# Nanobody changes against a Legionella sensory histidine-kinase / response regulator

Target, the Legionella sensory histidine-kinase / response regulator (possibly one domain of it): MSYPIHILIVEDSEIAQMAIEASLAQHGCIVDVAHDAECALQKAHSHHYDVILMDINLGSGLDGFDLAAQIKSQSVLNKKTSIAAVTSHIEPEYRDKAKAVGMVGYFNKPFTHQHAEKIVGFVKNNQLVRILSHMK

Starting nanobody (both chains numbered sequentially): QVQLQESGGGLVQAGGSLRLSCVASGRSIIDHDMVWFRQAPGKERKFVAAIAILVTMYAESVKGRFTISRDNAKNTVHLQMNSLKPEDTAVYYCHSEDRAGRDEYWGKGTQVTVSS

In silico complex, binder last:
């Protein structure tokens, strides 16, 4: 009887939001959605998430790279939270920039069940690492 | 913000069993990493068992004998200790850490004494 994985999706496309949410719900995750950077920052300020899934293109305002950096620097609850990109961009420079801002994954759309499985794996690995730190 | 209270310790003969409880108050620990440690007199505190939302782990010396569990409705973590040995004698401490890694909390401990 375990507490479900809680994920924030930052995505401005309603259709993309629904597809990602449907995949993650099949893995027992609870999903919050933020449609822009301001909403994402507000949610990250108020709630801890196990993973944040970030579209790079968020319409107007901050892009997903800027938003990821801002969450890691400003959010007390989510500065250690894993952030992964979910995006249509295939250009290598986007992957390099994702790595530079400390994202742990880069997933090209369309979002798949294999992507959802890997995200759950990130959460398990993070828990394992935290617990192992207490053994040493 | 979180207060942890251990209970269930006591004196037991080798081979016996005890069930420790750690009740949290102040706020929910449903999503915290919960850890049991123990400390024998004159020794360093050592890891016993941990439970997080997706994983559990045990020190090698207690695997198969101890079971950690969580009752979220009662905001409580348990340690079922079976097949107790004299070397299990220690003060047992409950530890809680939120998943953001910001705050940690300790109980005051409960004594477990296993006689030969």
């Amino acid at each position: 009887m375990s507490y479900p994985i809680h994920i924030l999706i930052v995505e401005d496309s309603e259709i993309a939001q629904m597809a990602i949410e449907a995949s993650l719900a099949q893995h027992g995750c609870i999903v919050d959605v933020a449609h822009d950077a301001e909403c994402a920052l507000q949610k990250a300020h108020s709630h801890h998430y196990d993973v944040i899934l970030m579209d790079i293109n968020l319409g107007s305002g901050l892009d997903g790279f800027d938003l990821a950096a801002q969450i890691k620097s400003q959010s007390v609850l989510n500065k250690k939270t894993s952030i992964a990109a979910v995006t249509s961009h295939i250009e290598p420079e986007y992957r390099d920039k994702a790595k530079a801002v400390g994202m742990v994954g880069y997933f090209n759309k369309p979002f798949t069940h294999q992507h959802a499985e890997k995200i759950v794996g990130f959460v398990k690995n993070n828990q394992l690492v935290r617990i192992l730190s207490h053994m040493k | 913000q979180v207060q942890l209270q251990e209970s269930g310790g006591g004196l037991v003969q080798a081979g016996g069993s005890l069930r420790l409880s750690c009740v949290a108050s102040g706020r929910s620990i449903i999503d915290h990493d919960m850890v049991w440690f123990r400390q024998a007199p004159g020794k360093e505190r050592k890891f016993v068992a941990a439970i997080a939302i997706l994983v559990t782990m045990y020190a090698e010396s207690v695997k198969g004998r101890f079971t950690i569990s969580r009752d979220n409705a009662k905001n409580t973590v348990h340690l079922q200790m079976n097949s107790l040995k004299p070397e299990d004698t220690a003060v047992y401490y409950c530890h809680s850490e939120d998943r953001a890694g910001r705050d940690e909390y300790w109980g005051k401990g409960t004594q477990v004494t296993v006689s030969s």

All structures and changes in binding described here were predicted, not measured.

## CDR2 and its flanking loops

The first mutant was L54->Q. In the binder's CDR2, L54 lay against target I5, V123, K124 and Q127, with a backbone hydrogen bond to Q127. The mutant underperformed the starting design in silico. It could not be docked reliably, perhaps because a polar amide replaced a leucine on a partly hydrophobic patch.

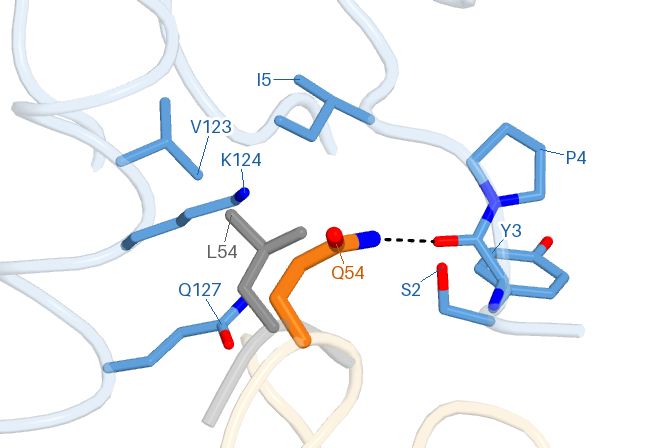
L54->Q near target I5, K124 and Q127, with the old side chain gray, the new one orange and target residues blue. Each close-up shows one of several predicted models, with close polar atoms joined by dashes; the description keeps to bonds found in a majority of the models.

L54->Y + R99->N altered the same leucine along with a CDR3 arginine that formed a salt bridge to target D50. This pair came out behind in the prediction, with an uncertain binding mode. The ring's bulk or the missing charge could have been responsible.

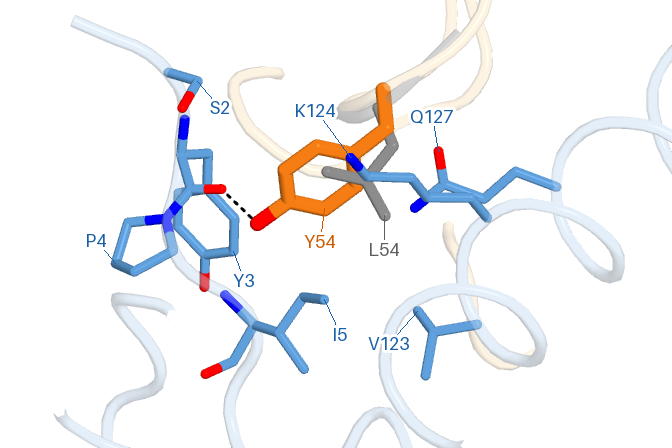
L54->Y near target I5, V123, K124 and Q127.

I53->V shortened a CDR2 side chain resting on target Y3. In silico it finished about level with the incumbent, still the starting design. Valine kept the contact and binder R99 also reached Y3, while binder V55 lost its backbone hydrogen bond to target Q127. The extra carbon apparently mattered little.

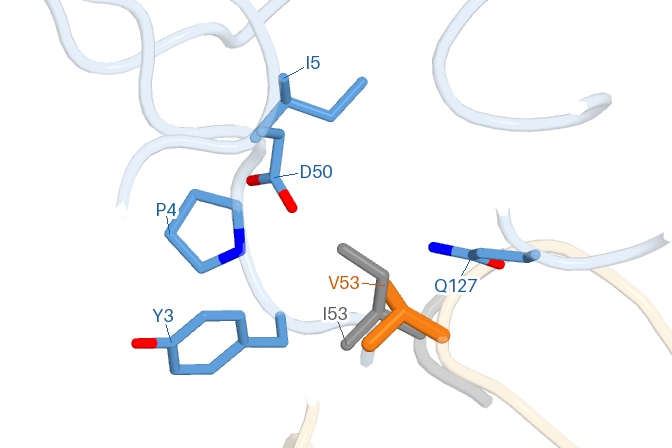
I53->V beside target Y3 and Q127.

A52->M put a long side chain where a CDR2 alanine touched target Q127. The mutant underperformed in silico and had no dependable pose. Alanine has only a methyl group, so its close contact may have left too little room for methionine.

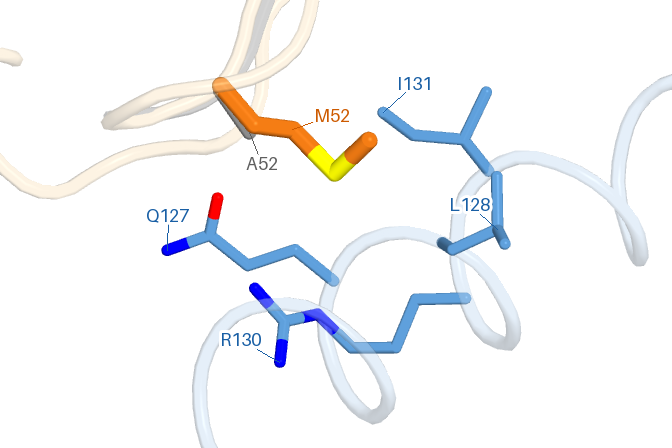
A52->M laid onto the earlier design's pose, near target Q127 and I131.

D33->N removed the charge from a CDR1 aspartate that formed a salt bridge with target R130. The prediction was essentially a tie. N33 only grazed R130 and binder E97 lost its hydrogen bond to target H134, but binder R99 gained contact with target Y3 and a backbone hydrogen bond to R130. The bridge seemed dispensable here.

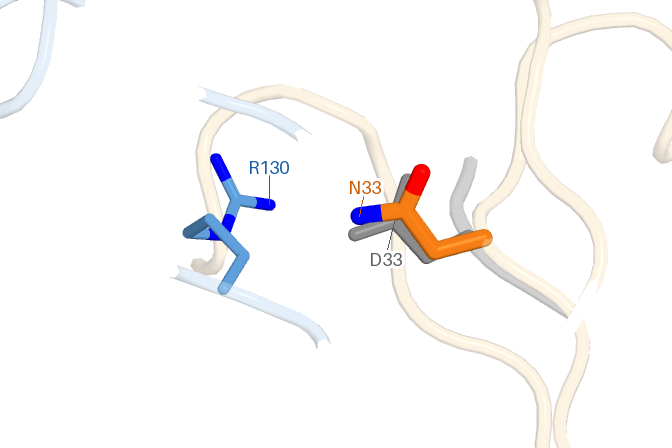
D33->N beside target R130.

M57->L changed a CDR2 residue covering target L128, I131, L132 and M135. It came out neither ahead nor behind, and the incumbent stayed. Leucine kept all but M135, consistent with a shorter hydrophobic side chain doing much the same job.

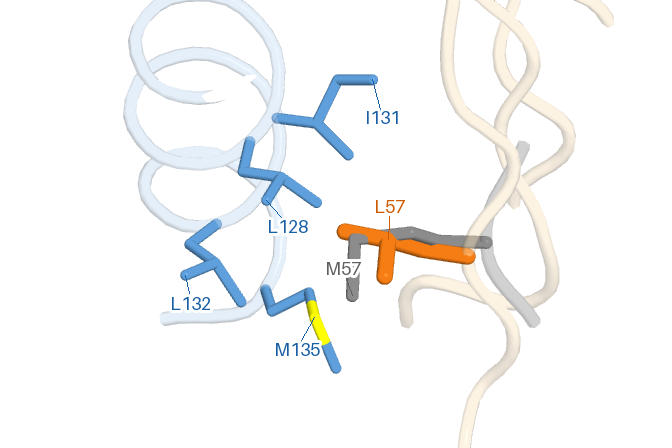
M57->L against target L128, I131, L132 and M135.

I53->P returned to the isoleucine on target Y3. This mutant outperformed the starting design in silico and became the incumbent. Proline touched both Y3 and Q127. Binder D33 and V55 reached target I131 and binder V35 reached H134, although binder F47 left I131 and V55 lost its backbone bond to Q127. Since valine had been neutral, proline's restriction of the backbone may have helped seat the loop.

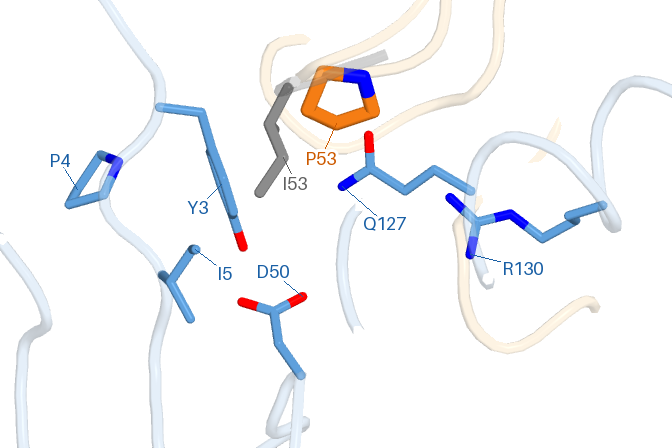
I53->P near target Y3 and Q127.

D33->N + R102->Y was built on that incumbent, where D33 touched target R130 and I131 and kept its R130 salt bridge, while R102 in CDR3 lay against target V76. The pair came out far behind in the prediction, without a trustworthy pose. The earlier tolerance of D33->N cast suspicion on the tyrosine, but the background had changed.

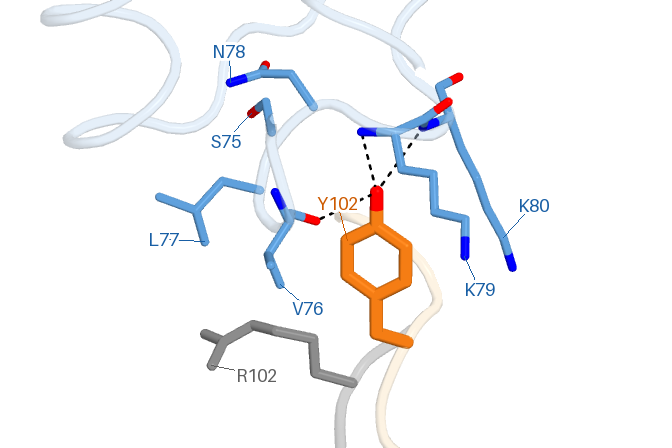
R102->Y near target V76, L77 and K80.

## The face against the target's C-terminal helix

M57->L was tried again with P53 present, the methionine now touching target I131, L132 and M135. This time it came out ahead in the prediction and was carried forward. Leucine kept the same partners, binder A52 gained target I131, and binder V55 shifted from I131 to L128. The less flexible leucine may have suited the proline-containing loop better than the original one.

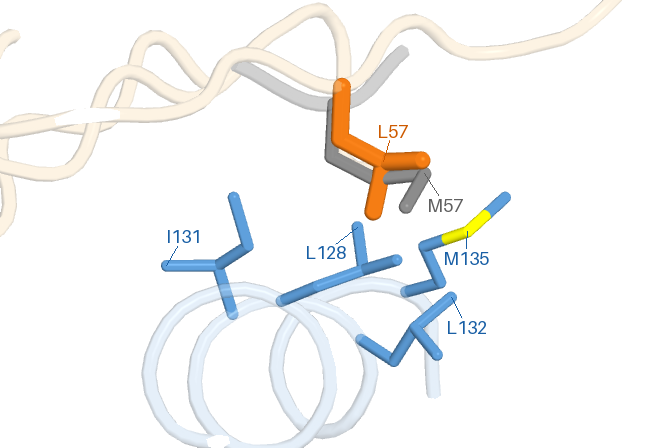
M57->L beside target L128, I131, L132 and M135.

Next came D33->T + L54->Q. D33 still bridged to target R130 and touched I131; L54 contacted target Y3, I5, K124 and Q127, with its backbone bonded to Q127. The pair outperformed the incumbent in silico and replaced it.

Q54 kept the backbone bond and the I5, K124 and Q127 contacts, adding hydrogen bonds to Q127 and the backbone of Y3. T33 stayed on I131, while binder E97 took over the R130 salt bridge. Binder F47 and L57 gained target I131 and L128, respectively, and binder V35, A52 and P53 each lost a contact. Glutamine had underperformed in the starting design, so P53, L57 or T33 may have positioned it to bond. Neither change could be credited alone.

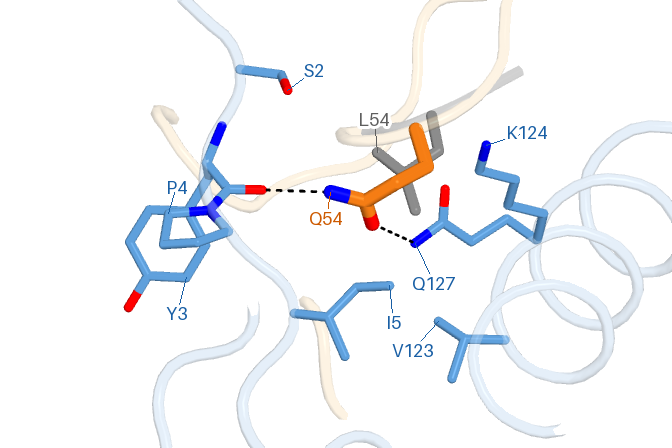
L54->Q among target Y3, I5, K124 and Q127.

## The CDR1 and CDR3 edges

D31->S trimmed a CDR1 aspartate lying against target Y3. It made no clear difference in silico and was not kept. Serine held the same contact, suggesting that the negative charge contributed little.

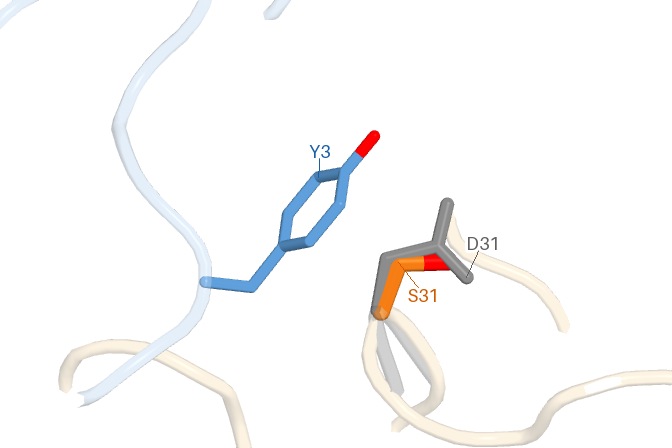
D31->S beside target Y3.

G101->R added a large, charged side chain to a CDR3 glycine whose backbone hydrogen-bonded to target K80. The mutant fell far behind in the prediction and could not be placed with confidence. The loop may have needed glycine's small size or backbone freedom.

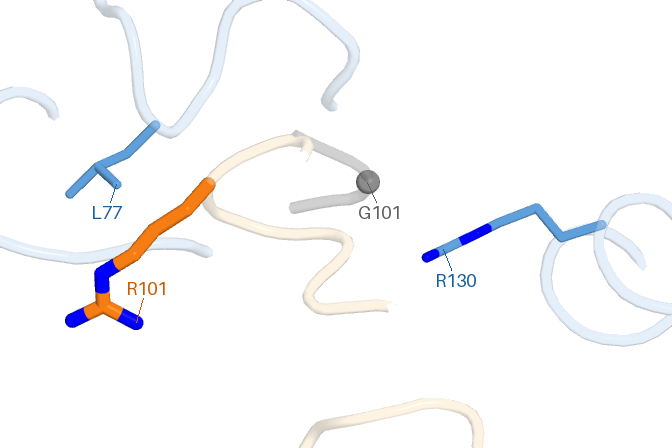
G101->R laid onto the earlier design's pose, near target L77 and R130.

I30->S + R102->Y changed a CDR1 contact with target Y3 and the CDR3 contact with target V76. It underperformed badly in silico, leaving the binding mode unresolved. Both mutants containing Y102 had now suffered large losses, though serine also gave up hydrophobic surface against Y3, so the cause remained ambiguous.

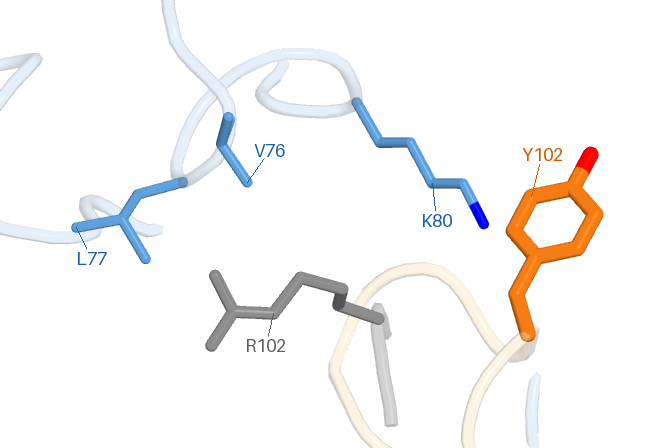
R102->Y laid onto the earlier design's pose, near target V76, L77 and K80.

R99->S shortened an arginine that now touched target Y3 and H48, formed a salt bridge with D50 and bonded through its backbone to R130. The incumbent stayed ahead in the prediction. Serine kept the backbone bond and hydrogen-bonded to H48, but lost Y3 and D50, probably for lack of reach and charge. Binder T33 also lost target I131, and binder Q54 and G101 each lost a hydrogen bond.

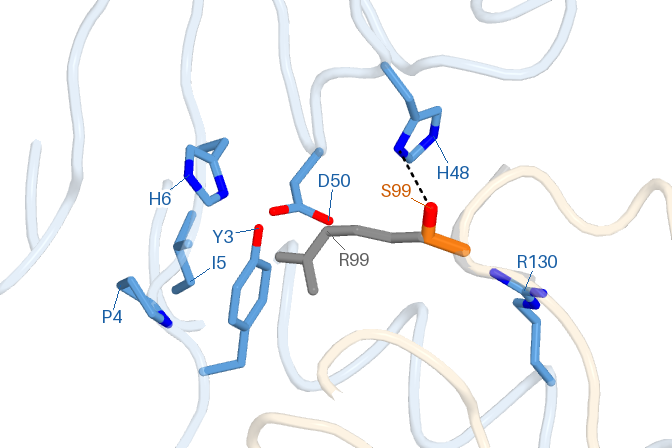
R99->S near target Y3, H48, D50 and R130.

## Contacts around target Y3, Q127 and I131

P53->S replaced the proline, which rested on target Y3 and made a backbone hydrogen bond to S2. In silico the mutant underperformed by a wide margin. Serine kept Y3 and bonded to Q127, but the S2 bond disappeared, along with the same T33, Q54 and G101 interactions lost with R99->S. A more flexible CDR2 could explain such distant losses.

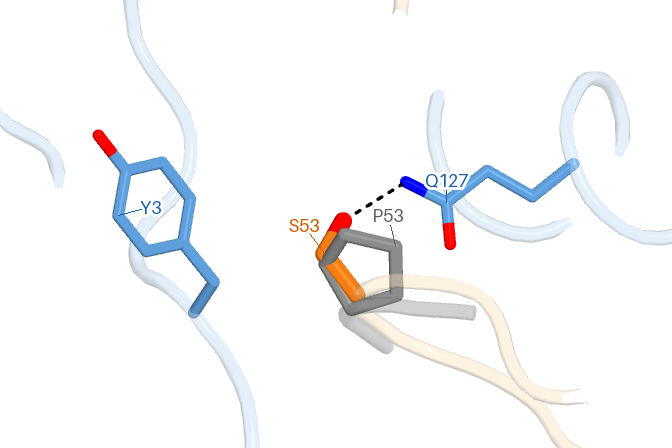
P53->S beside target Y3 and Q127.

Q54->V removed the amide from a residue that hydrogen-bonded to target Y3 and Q127 and touched I5 and K124. It came out far behind in the prediction, with no convincing pose. Valine is short, branched near the backbone and unable to form side-chain hydrogen bonds, so it probably matched neither glutamine's bonding nor leucine's reach.

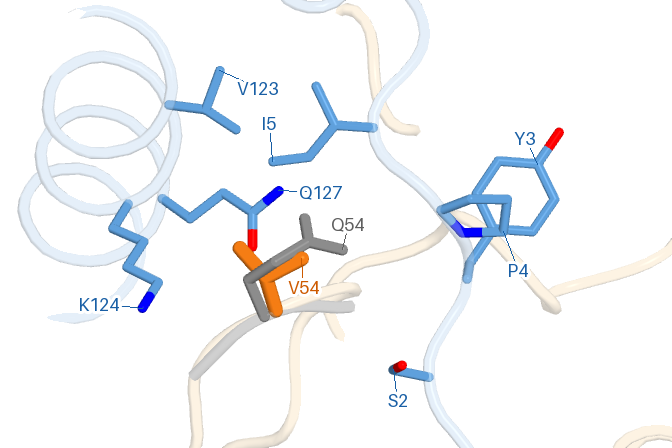
Q54->V near target Y3, I5, K124 and Q127.

T33->S took a methyl group from the threonine touching target I131. This underperformed the incumbent in silico. Serine made no lasting contact with the target, which suggests that the methyl supplied a useful hydrophobic contact.

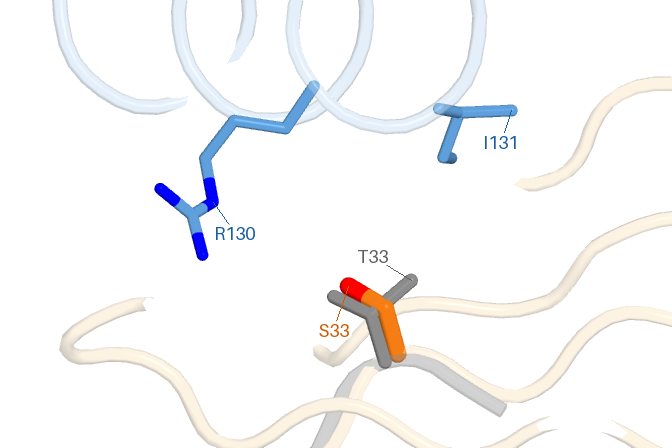
T33->S near target R130 and I131.

D31->S + G101->R combined changes at the aspartate on target Y3 and the glycine bonded to target K80. The prediction put it far behind. S31 only brushed target H48, and R101 only skimmed V76 and L77. Binder V35, P53 and A100 gained contacts, but T33 lost target I131, Q54 lost a bond to Q127, and framework N72 lost one to M1. Given the single mutants, arginine was the likelier cause.

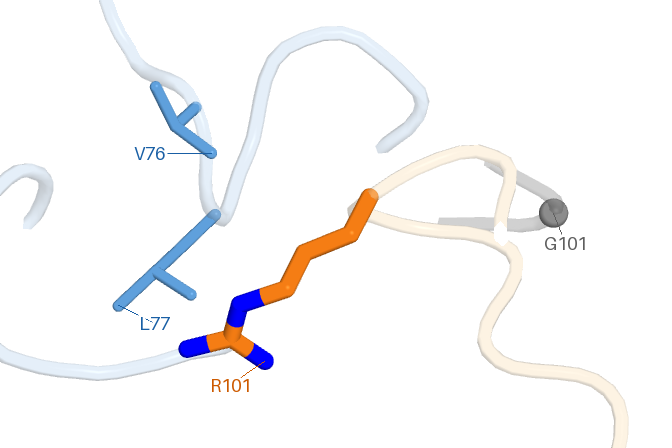
G101->R near target V76 and L77, with the old binder laid onto the new pose.

## What the target wants from a binder

The best design carried D33->T + I53->P + L54->Q + M57->L. It far outperformed the start in silico, with moderate confidence in its modelled interface.

Final sequence: QVQLQESGGGLVQAGGSLRLSCVASGRSIIDHTMVWFRQAPGKERKFVAAIAPQVTLYAESVKGRFTISRDNAKNTVHLQMNSLKPEDTAVYYCHSEDRAGRDEYWGKGTQVTVSS

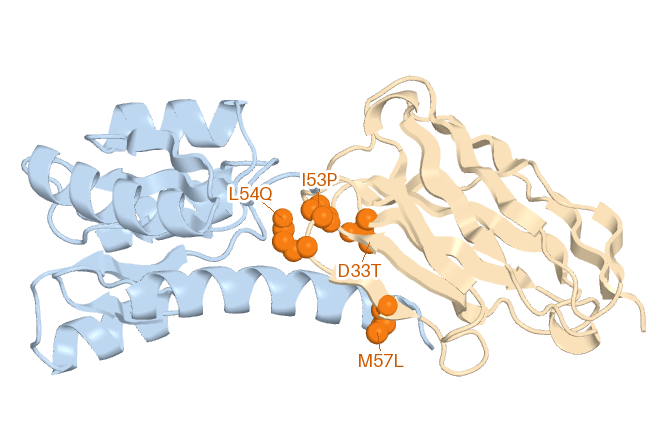
The final complex, with the target pale blue, the binder pale orange and the changed side chains as orange spheres.

The predictions favored a CDR2 fitted between the target's N-terminus and C-terminal helix: a small residue at 52, proline at 53 against target Y3, and glutamine at 54 bonding to Y3 and Q127. That glutamine was favored only alongside the other retained changes.

Along the helix, they favored hydrophobic cover. Binder L57 lay on target L128, I131 and L132, and threonine rather than serine at 33 reached I131. Binder F37, F47 and A50 completed that face but were never varied.

In CDR3, they favored a long, positive side chain at 99 for target D50 and glycine at 101 beside K80, while binder E97 paired with target R130. Position 31 accepted serine.

The predictions argued against bulk at 52 or 101, serine at 33, 53 or 99, and valine at 54. Tyrosine at 54 or 102 and serine at 30 looked risky, but were never tested alone.